The starting design was a 68-residue helical minibinder set against a VapC family toxin from a type II toxin-antitoxin system of Acidobacteriota.

Target sequence: MNQIFYADSSVLVKRHVSEIGSAWFQNLLLPASNNSIITAKLSIVEVFSAFNRRKREAKISQIDYNDFAKDFSTISNNEYLILELSDLIIVESNRLLETHPLRAGDAIQLATAIYARNMLRNSRLPFPIFLASDNKLLDAAVAEGFTTDNPNLHP

Starting binder sequence: EEEITEEDFNALLNSFDLPHAVLFLKKIGKTMPKQVLKFLLNYIKKTKDKEMKKKFEEVAKEIKEAHQ

Computed backbone of the complex, before any changes:
């Protein structure tokens, strides 16, 4: 693995829905890069929520939704390292909510990233870079010691 | 390289469901094939789940063949 990224659901959406940062994120995931994406089980639901919201708002068609949902399901099973929700992640999420102005979903994302980092701490594998598009979540990740990036800064 | 301990390997492997555990093994097996093969074979010996054991044996074979 050349680099390891933790991607929250807003970043994962950019692979499918063309928006700012999509080309940059897709380039990180070219097979030749040998990069890895870690995310939380919650991201599956949040990405589908984002696709459905865009369909309700007429920003994507039903045909686009069907394609994106199918593609995301395939990629989730074949490319993304998706961590199960655990009691340790829940405890960490509650700590993060006490110390950072996060929504519950964002706290679970960051707690899952902290869990992944802790499991890799004694390895020579690269530390995960935390990817998100929300500034409050990115600020919390920096405060928790992550290197971060925001796809919205990469047109 | 001194990459990952067997204890940490087992803990992380246990943190995935079966399809994602297989994916994890394939990715890390490219990075550190000898260490992963050793730890995976030990894990397989202790695994009672027949489907998991079969899947992990397939991955171990792939790592061994790709490393050779």
């Amino acid at each position: 693995m050349n680099q390891i990224f933790y991607a929250d659901s807003s970043v994962l959406v950019k692979r499918h829905v063309s928006e700012i940062g999509s080309a940059w994120f897709q380039n990180l995931l070219l097979p030749a890069s040998n990069n890895s994406i870690i995310t939380a089980k919650l991201s599956i639901v949040e990405v589908f929520s984002a696709f459905n919201r865009r369909k309700r708002e007429a920003k994507i068609s039903q045909i686009d939704y069907n394609d994106f949902a199918k593609d995301f399901s395939t990629i989730s099973n074949n490319e993304y390292l998706i961590l199960e929700l655990s009691d340790l992640i829940i405890v960490e999420s509650n700590r993060l909510l006490e110390t950072h102005p996060l929504r519950a979903g964002d706290a679970i994302q960051l707690a899952t990233a902290i869990y992944a980092r802790n499991m890799l701490r004694n390895s020579r594998l690269p530390f995960p870079i935390f990817l998100a598009s929300d500034n409050k979540l990115l600020d919390a990740a920096v405060a928790e010691g992550f290197t971060t990036d925001n796809p919205n800064l990469h047109p | 390289e001194e990459e990952i301990t067997e204890e940490d390997f087992n803990a992380l492997l246990n943190s995935f469901d079966l399809p994602h555990a297989v994916l994890f093994l394939k990715k890390i097996g490219k990075t550190m094939p000898k260490q992963v093969l050793k730890f995976l074979l030990n894990y397989i010996k202790k695994t009672k789940d027949k489907e998991m054991k079969k899947k992990f044996e397939e991955v171990a074979k792939e790592i061994k063949e790709a490393h050779q």

All structures and outcomes here were computed, and none has been confirmed by experiment.

The binder engaged mainly through its first two helices and the loop between them. In that loop, F16 lay across the target's strand residues L81, I82 and L83, while D17 formed a salt bridge with target K41. On either side, binder S15 hydrogen-bonded to target E84 and Y115, and binder H20 to the backbone of target S76.

Round 1 tried F16Y, and predicted affinity for the target fell sharply. The phenylalanine had rested on target L81, I82 and L83, but the tyrosine variant could not be placed reliably. Tyrosine adds only a hydroxyl, which suggests that this greasy site had no room or hydrogen-bonding partner for one.

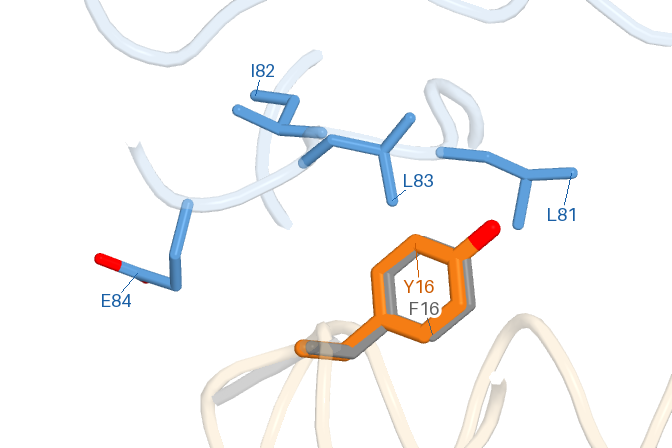
F16Y, with the old side chain in gray, the new one in orange and target L81, I82, L83 and E84 in blue. Dashes in these pictures mark polar contacts in a single prediction; the discussion ignores those that don't recur across predictions.

In round 2, A11F likely left complex formation unaffected. The alanine in helix 1 had only grazed target Y115 and M119, whereas the ring settled against both, and binder D8 gained a salt bridge to target R124. The extra contact brought no clear benefit, so the starting design remained the running best.

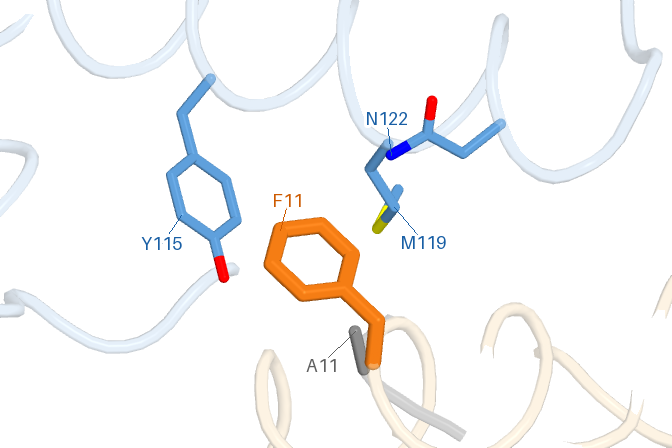
A11F beside target Y115, M119 and N122.

Carrying T31V in round 3, the binder was predicted to bind better than the running best. Position 31, in helix 2, traded a hydrogen bond to the backbone of target M1 for packing against target L125. Valine has threonine's shape with a methyl in place of the hydroxyl, which probably suited a leucine neighbor better. Binder A11 also gained a backbone hydrogen bond to target Y115, and T31V was carried forward.

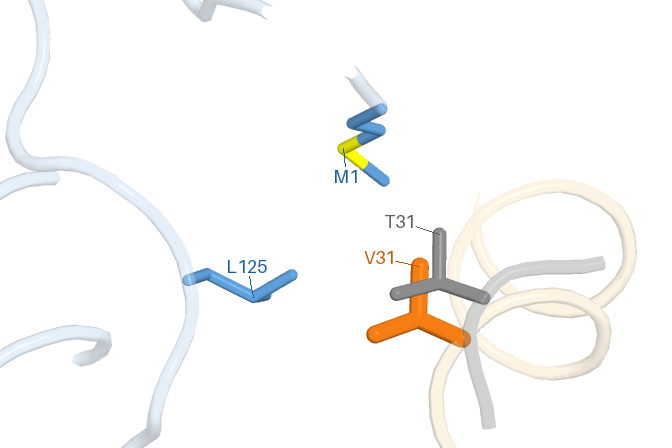
T31V with target M1 and L125.

With K54R in round 4, affinity was expected to stay put. Neither side chain at this helix 4 position made lasting contact with the target, and the charge was conserved. The substitution was not kept.

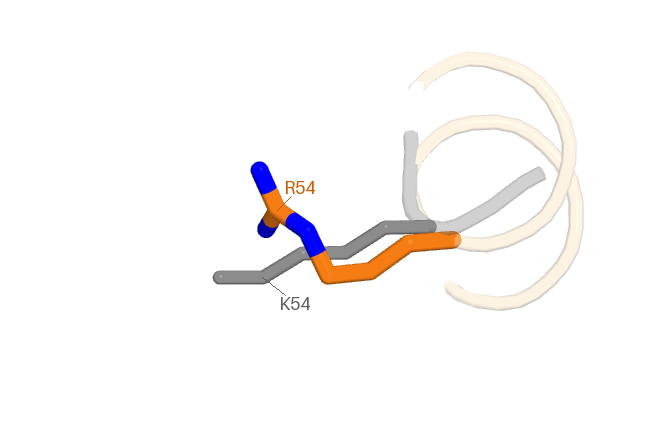
K54R, with no target residue near enough to draw.

Round 5's K27D likely disfavored complex formation strongly. The lysine in helix 2 had lain against target M1 and L81, and with aspartate no dependable binding mode emerged. Aspartate lacks lysine's long hydrocarbon stem and reverses its charge, and either change could have been responsible.

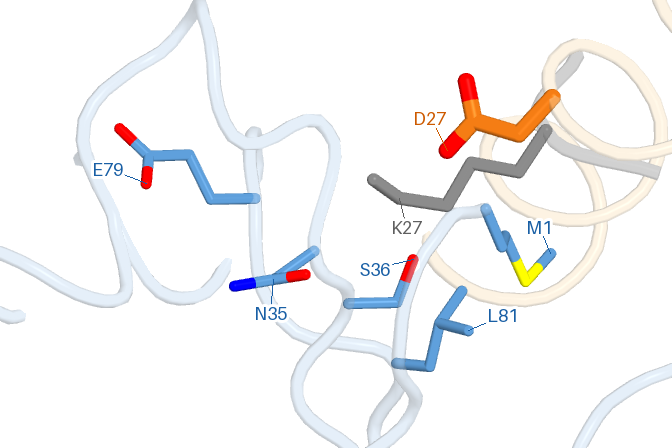
K27D laid onto the earlier design's pose, with target M1, N35, S36, E79 and L81.

With L12A in round 6, the binder was greatly improved in predicted binding. Both residues touched target M119 from helix 1, but with alanine there, binder F16 and F24 reached M119 too. Binder E3 also gained a salt bridge to target R124, while a few contacts went, including binder L23's with target L81. Trimming the leucine plausibly let the aromatic rings close around the methionine. L12A joined T31V in the running best.

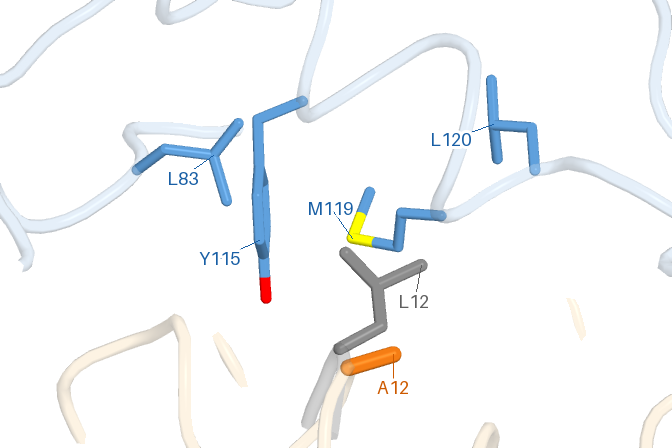
L12A near target L83, Y115, M119 and L120.

Round 7 brought P19Q, and computed affinity hardly moved. The proline in helix 2 had just brushed target N77, while glutamine leaned on it and hydrogen-bonded to its backbone. Such a bond may only repay the cost of shedding water and ordering a flexible side chain. Proline stayed.

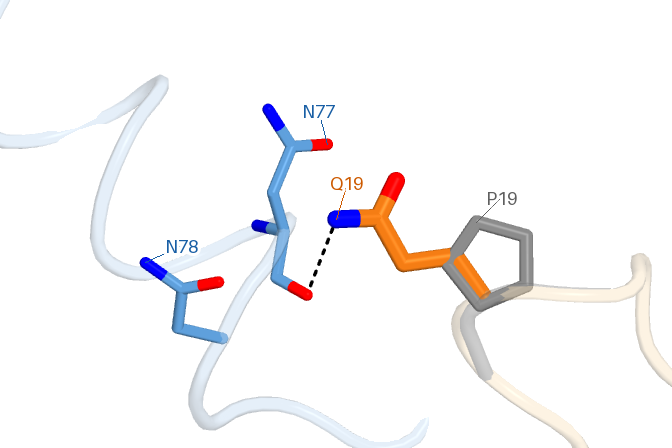
P19Q next to target N77 and N78.

H20K, in round 8, likely worked heavily against complex formation. Histidine had both bonded to the backbone of target S76 and rested on target I82, and the lysine variant had no trustworthy placement. Lysine can donate hydrogen bonds, but presumably could not reproduce the compact ring's geometry.

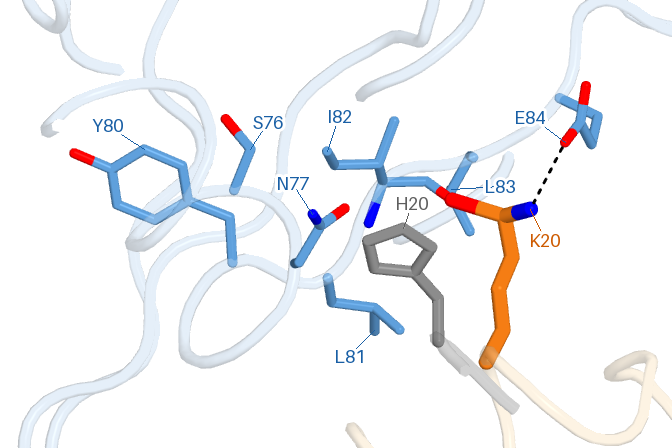
H20K with target S76, N77 and Y80 through E84.

Carrying E1S in round 9, the binder was essentially unchanged in predicted binding. Its first residue had no stable hold on the target as either glutamate or serine, and the running best stood.

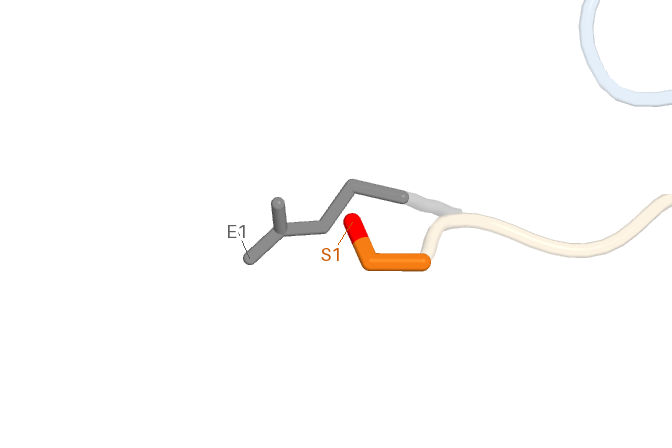
E1S, with no target residue within drawing range.

With L37Y in round 10, predicted affinity stayed about level. This helix 3 position made no consistent target contact before or after, so the larger ring apparently had nothing to add. It was not retained.

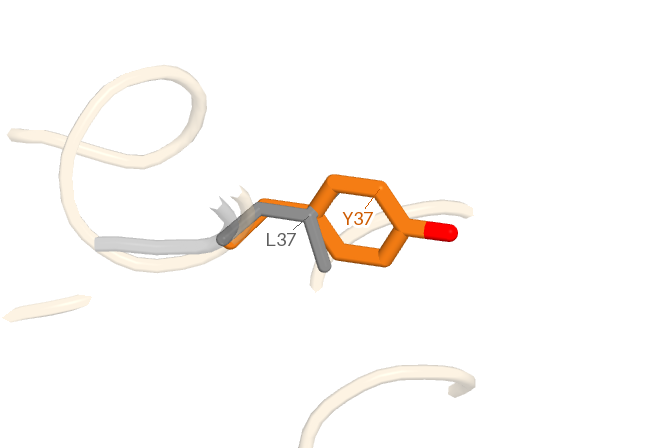
L37Y, with no target residue close enough to show.

In round 11, H20E likely disfavored complex formation by a wide margin. Histidine's contacts with target S76 and I82 gave way to an uncertain docking. A backbone carbonyl needs a hydrogen-bond donor, and if that was histidine's role at S76, a charged glutamate could not fill it.

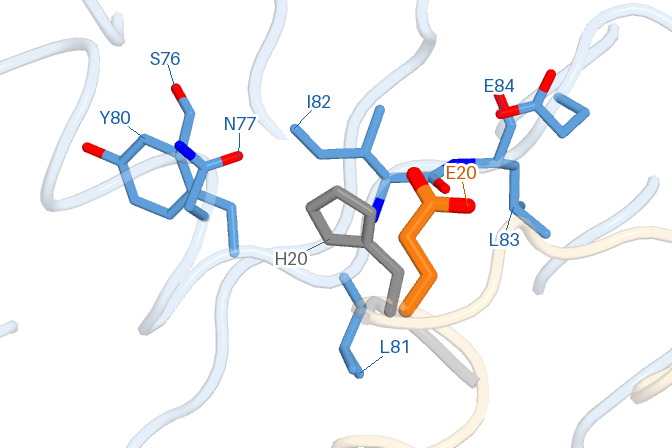
H20E laid onto the earlier design's pose, with target S76, N77 and Y80 through E84.

Bearing F16I in round 12, the binder was severely impaired in predicted binding. F16 by now touched target M119 as well as L81, I82 and L83, and the isoleucine variant found no convincing position. Hydrophobicity alone was apparently insufficient. Taken with F16Y, this points to a site fitted to a flat, wholly nonpolar ring.

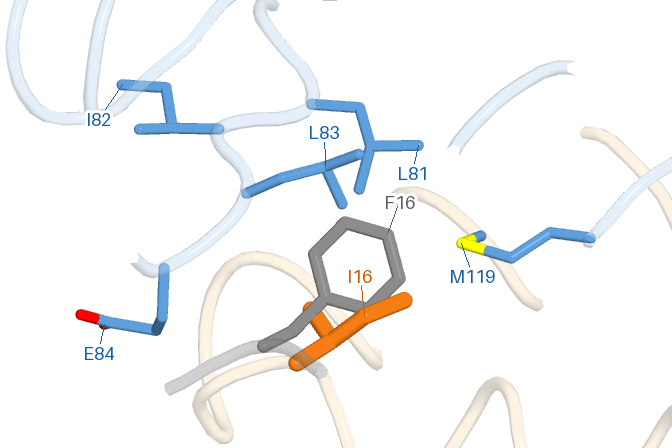
F16I among target L81, I82, L83, E84 and M119.

Round 13 tested V31I, and predicted affinity decreased. Isoleucine still sat against target R124 and L125 but lost valine's backbone hydrogen bond to R124. Binder F24 came off target M119, and binder K27 gave up a bond to the backbone of target N34 while gaining packing on target S36 and L81. One extra carbon may have been enough to nudge helix 2.

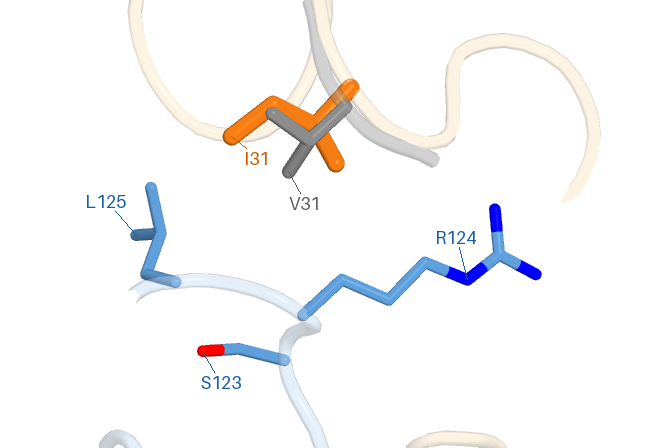
V31I beside target S123, R124 and L125.

V31N, in round 14, likely disfavored complex formation. Asparagine only skimmed target L125 and lost valine's hold on target R124. The binder's N-terminal contacts rearranged, and its F24 lost target M119. As with the original threonine, a polar side chain seemed a poorer match for the leucine.

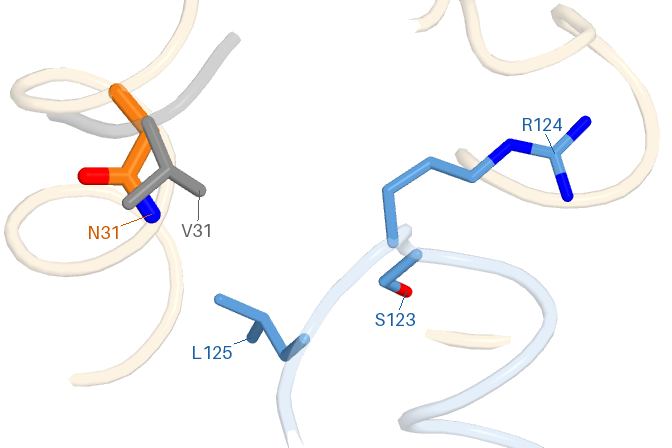
V31N beside target S123, R124 and L125.

Carrying H20W in round 15, the binder was predicted to bind far more weakly than the running best. It adopted a different pose, with tryptophan against target I38, L81, L83, A116, M119 and L120 instead of histidine's S76 and I82. The bulky ring probably did not fit the original site, and its new contacts did not appear to compensate.

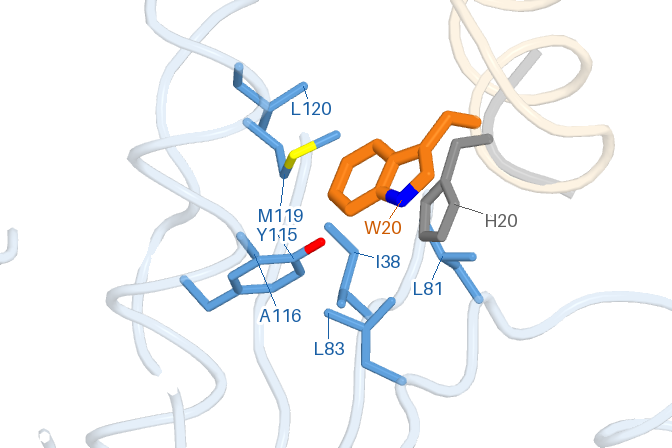
H20W, with the old binder laid onto the new pose, among target I38, L81, L83, Y115, A116, M119 and L120.

With L23Q in round 16, affinity was expected to drop steeply. The leucine in helix 2 had lain against target N78 and E79, and glutamine kept only N78. Even polar residues offer carbon surface for packing, and the branched leucine presumably covered it better.

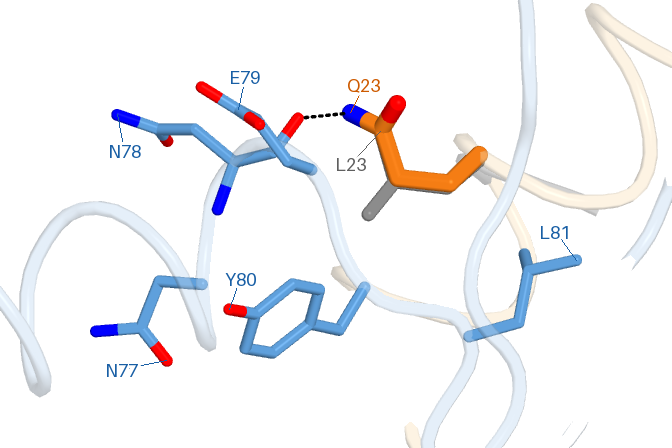
L23Q alongside target N77 through L81.

Round 17's V31W likely hindered complex formation greatly. Tryptophan kept target L125 and reached target N2 and P126, but lost valine's packing and backbone bond with target R124. Binder I4's backbone bond to target N122 went too, as did binder F24's contact with target M119. The position appeared to have a size limit, which tryptophan exceeded by much more than isoleucine.

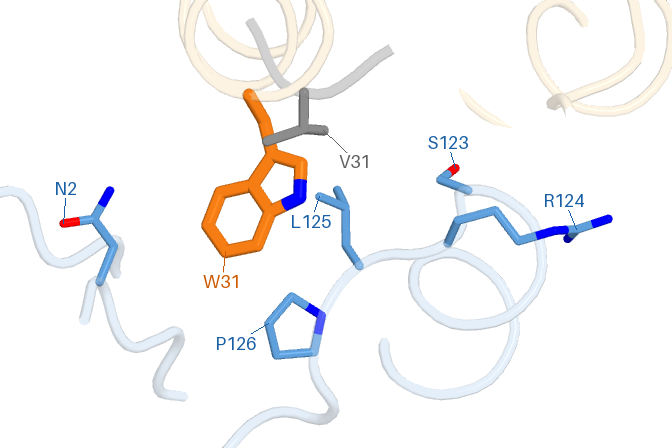
V31W with target N2 and S123 through P126.

With A12Q in round 18, the binder was badly impaired in predicted binding. Alanine had nestled against target M119, whereas the glutamine variant yielded no reliable complex. Glutamine restored roughly leucine's bulk and added polarity, both probably unwelcome in this snug, nonpolar spot.

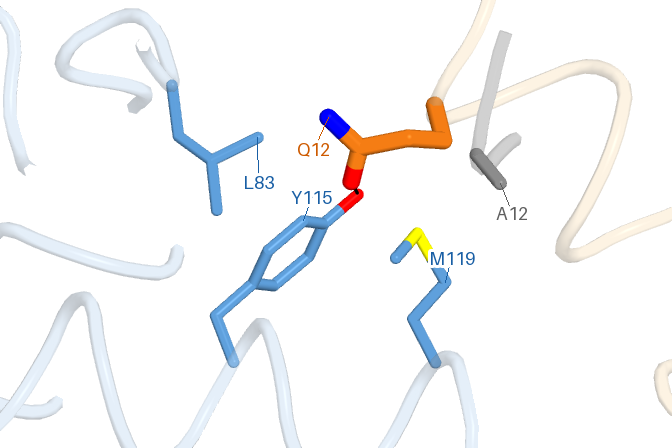
A12Q near target L83, Y115 and M119.

The best design overall was the one from round 6, carrying T31V and L12A. It was predicted to bind far better than the start, and its interface was modelled with confidence.

Final binder sequence: EEEITEEDFNAALNSFDLPHAVLFLKKIGKVMPKQVLKFLLNYIKKTKDKEMKKKFEEVAKEIKEAHQ

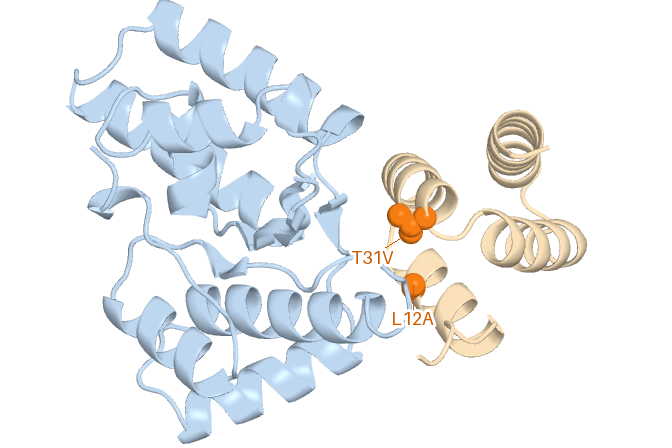
The whole final complex, with the target in pale blue, the binder in pale orange and the side chains changed by L12A and T31V as orange spheres.

For this target, the predictions favored a binder that closely covered the L81 to L83 strand and nearby M119. On the binder, that meant phenylalanine at 16, a tiny alanine at 12 that seemed to make room for F16 and F24, and histidine at 20 to combine a hydrogen bond with ring packing. Further along helix 2, they favored leucine at 23, lysine at 27 (which ended up bonded to target N34 and S36) and a small, nonpolar valine at 31 against target R124 and L125. Binder E3, D8 and D17 formed salt bridges with target R124, R121 and K41, respectively, and binder S15 kept its hydrogen bonds, but none of those four positions was varied.

The predictions argued against larger side chains at binder positions 12 and 31, polar replacements at 12, 16, 23 and 31, isoleucine at 16, aspartate at 27, and lysine, glutamate or tryptophan at 20. Added contacts at 11 and 19 made little predicted difference, and neither did substitutions away from the interface at 1, 37 and 54.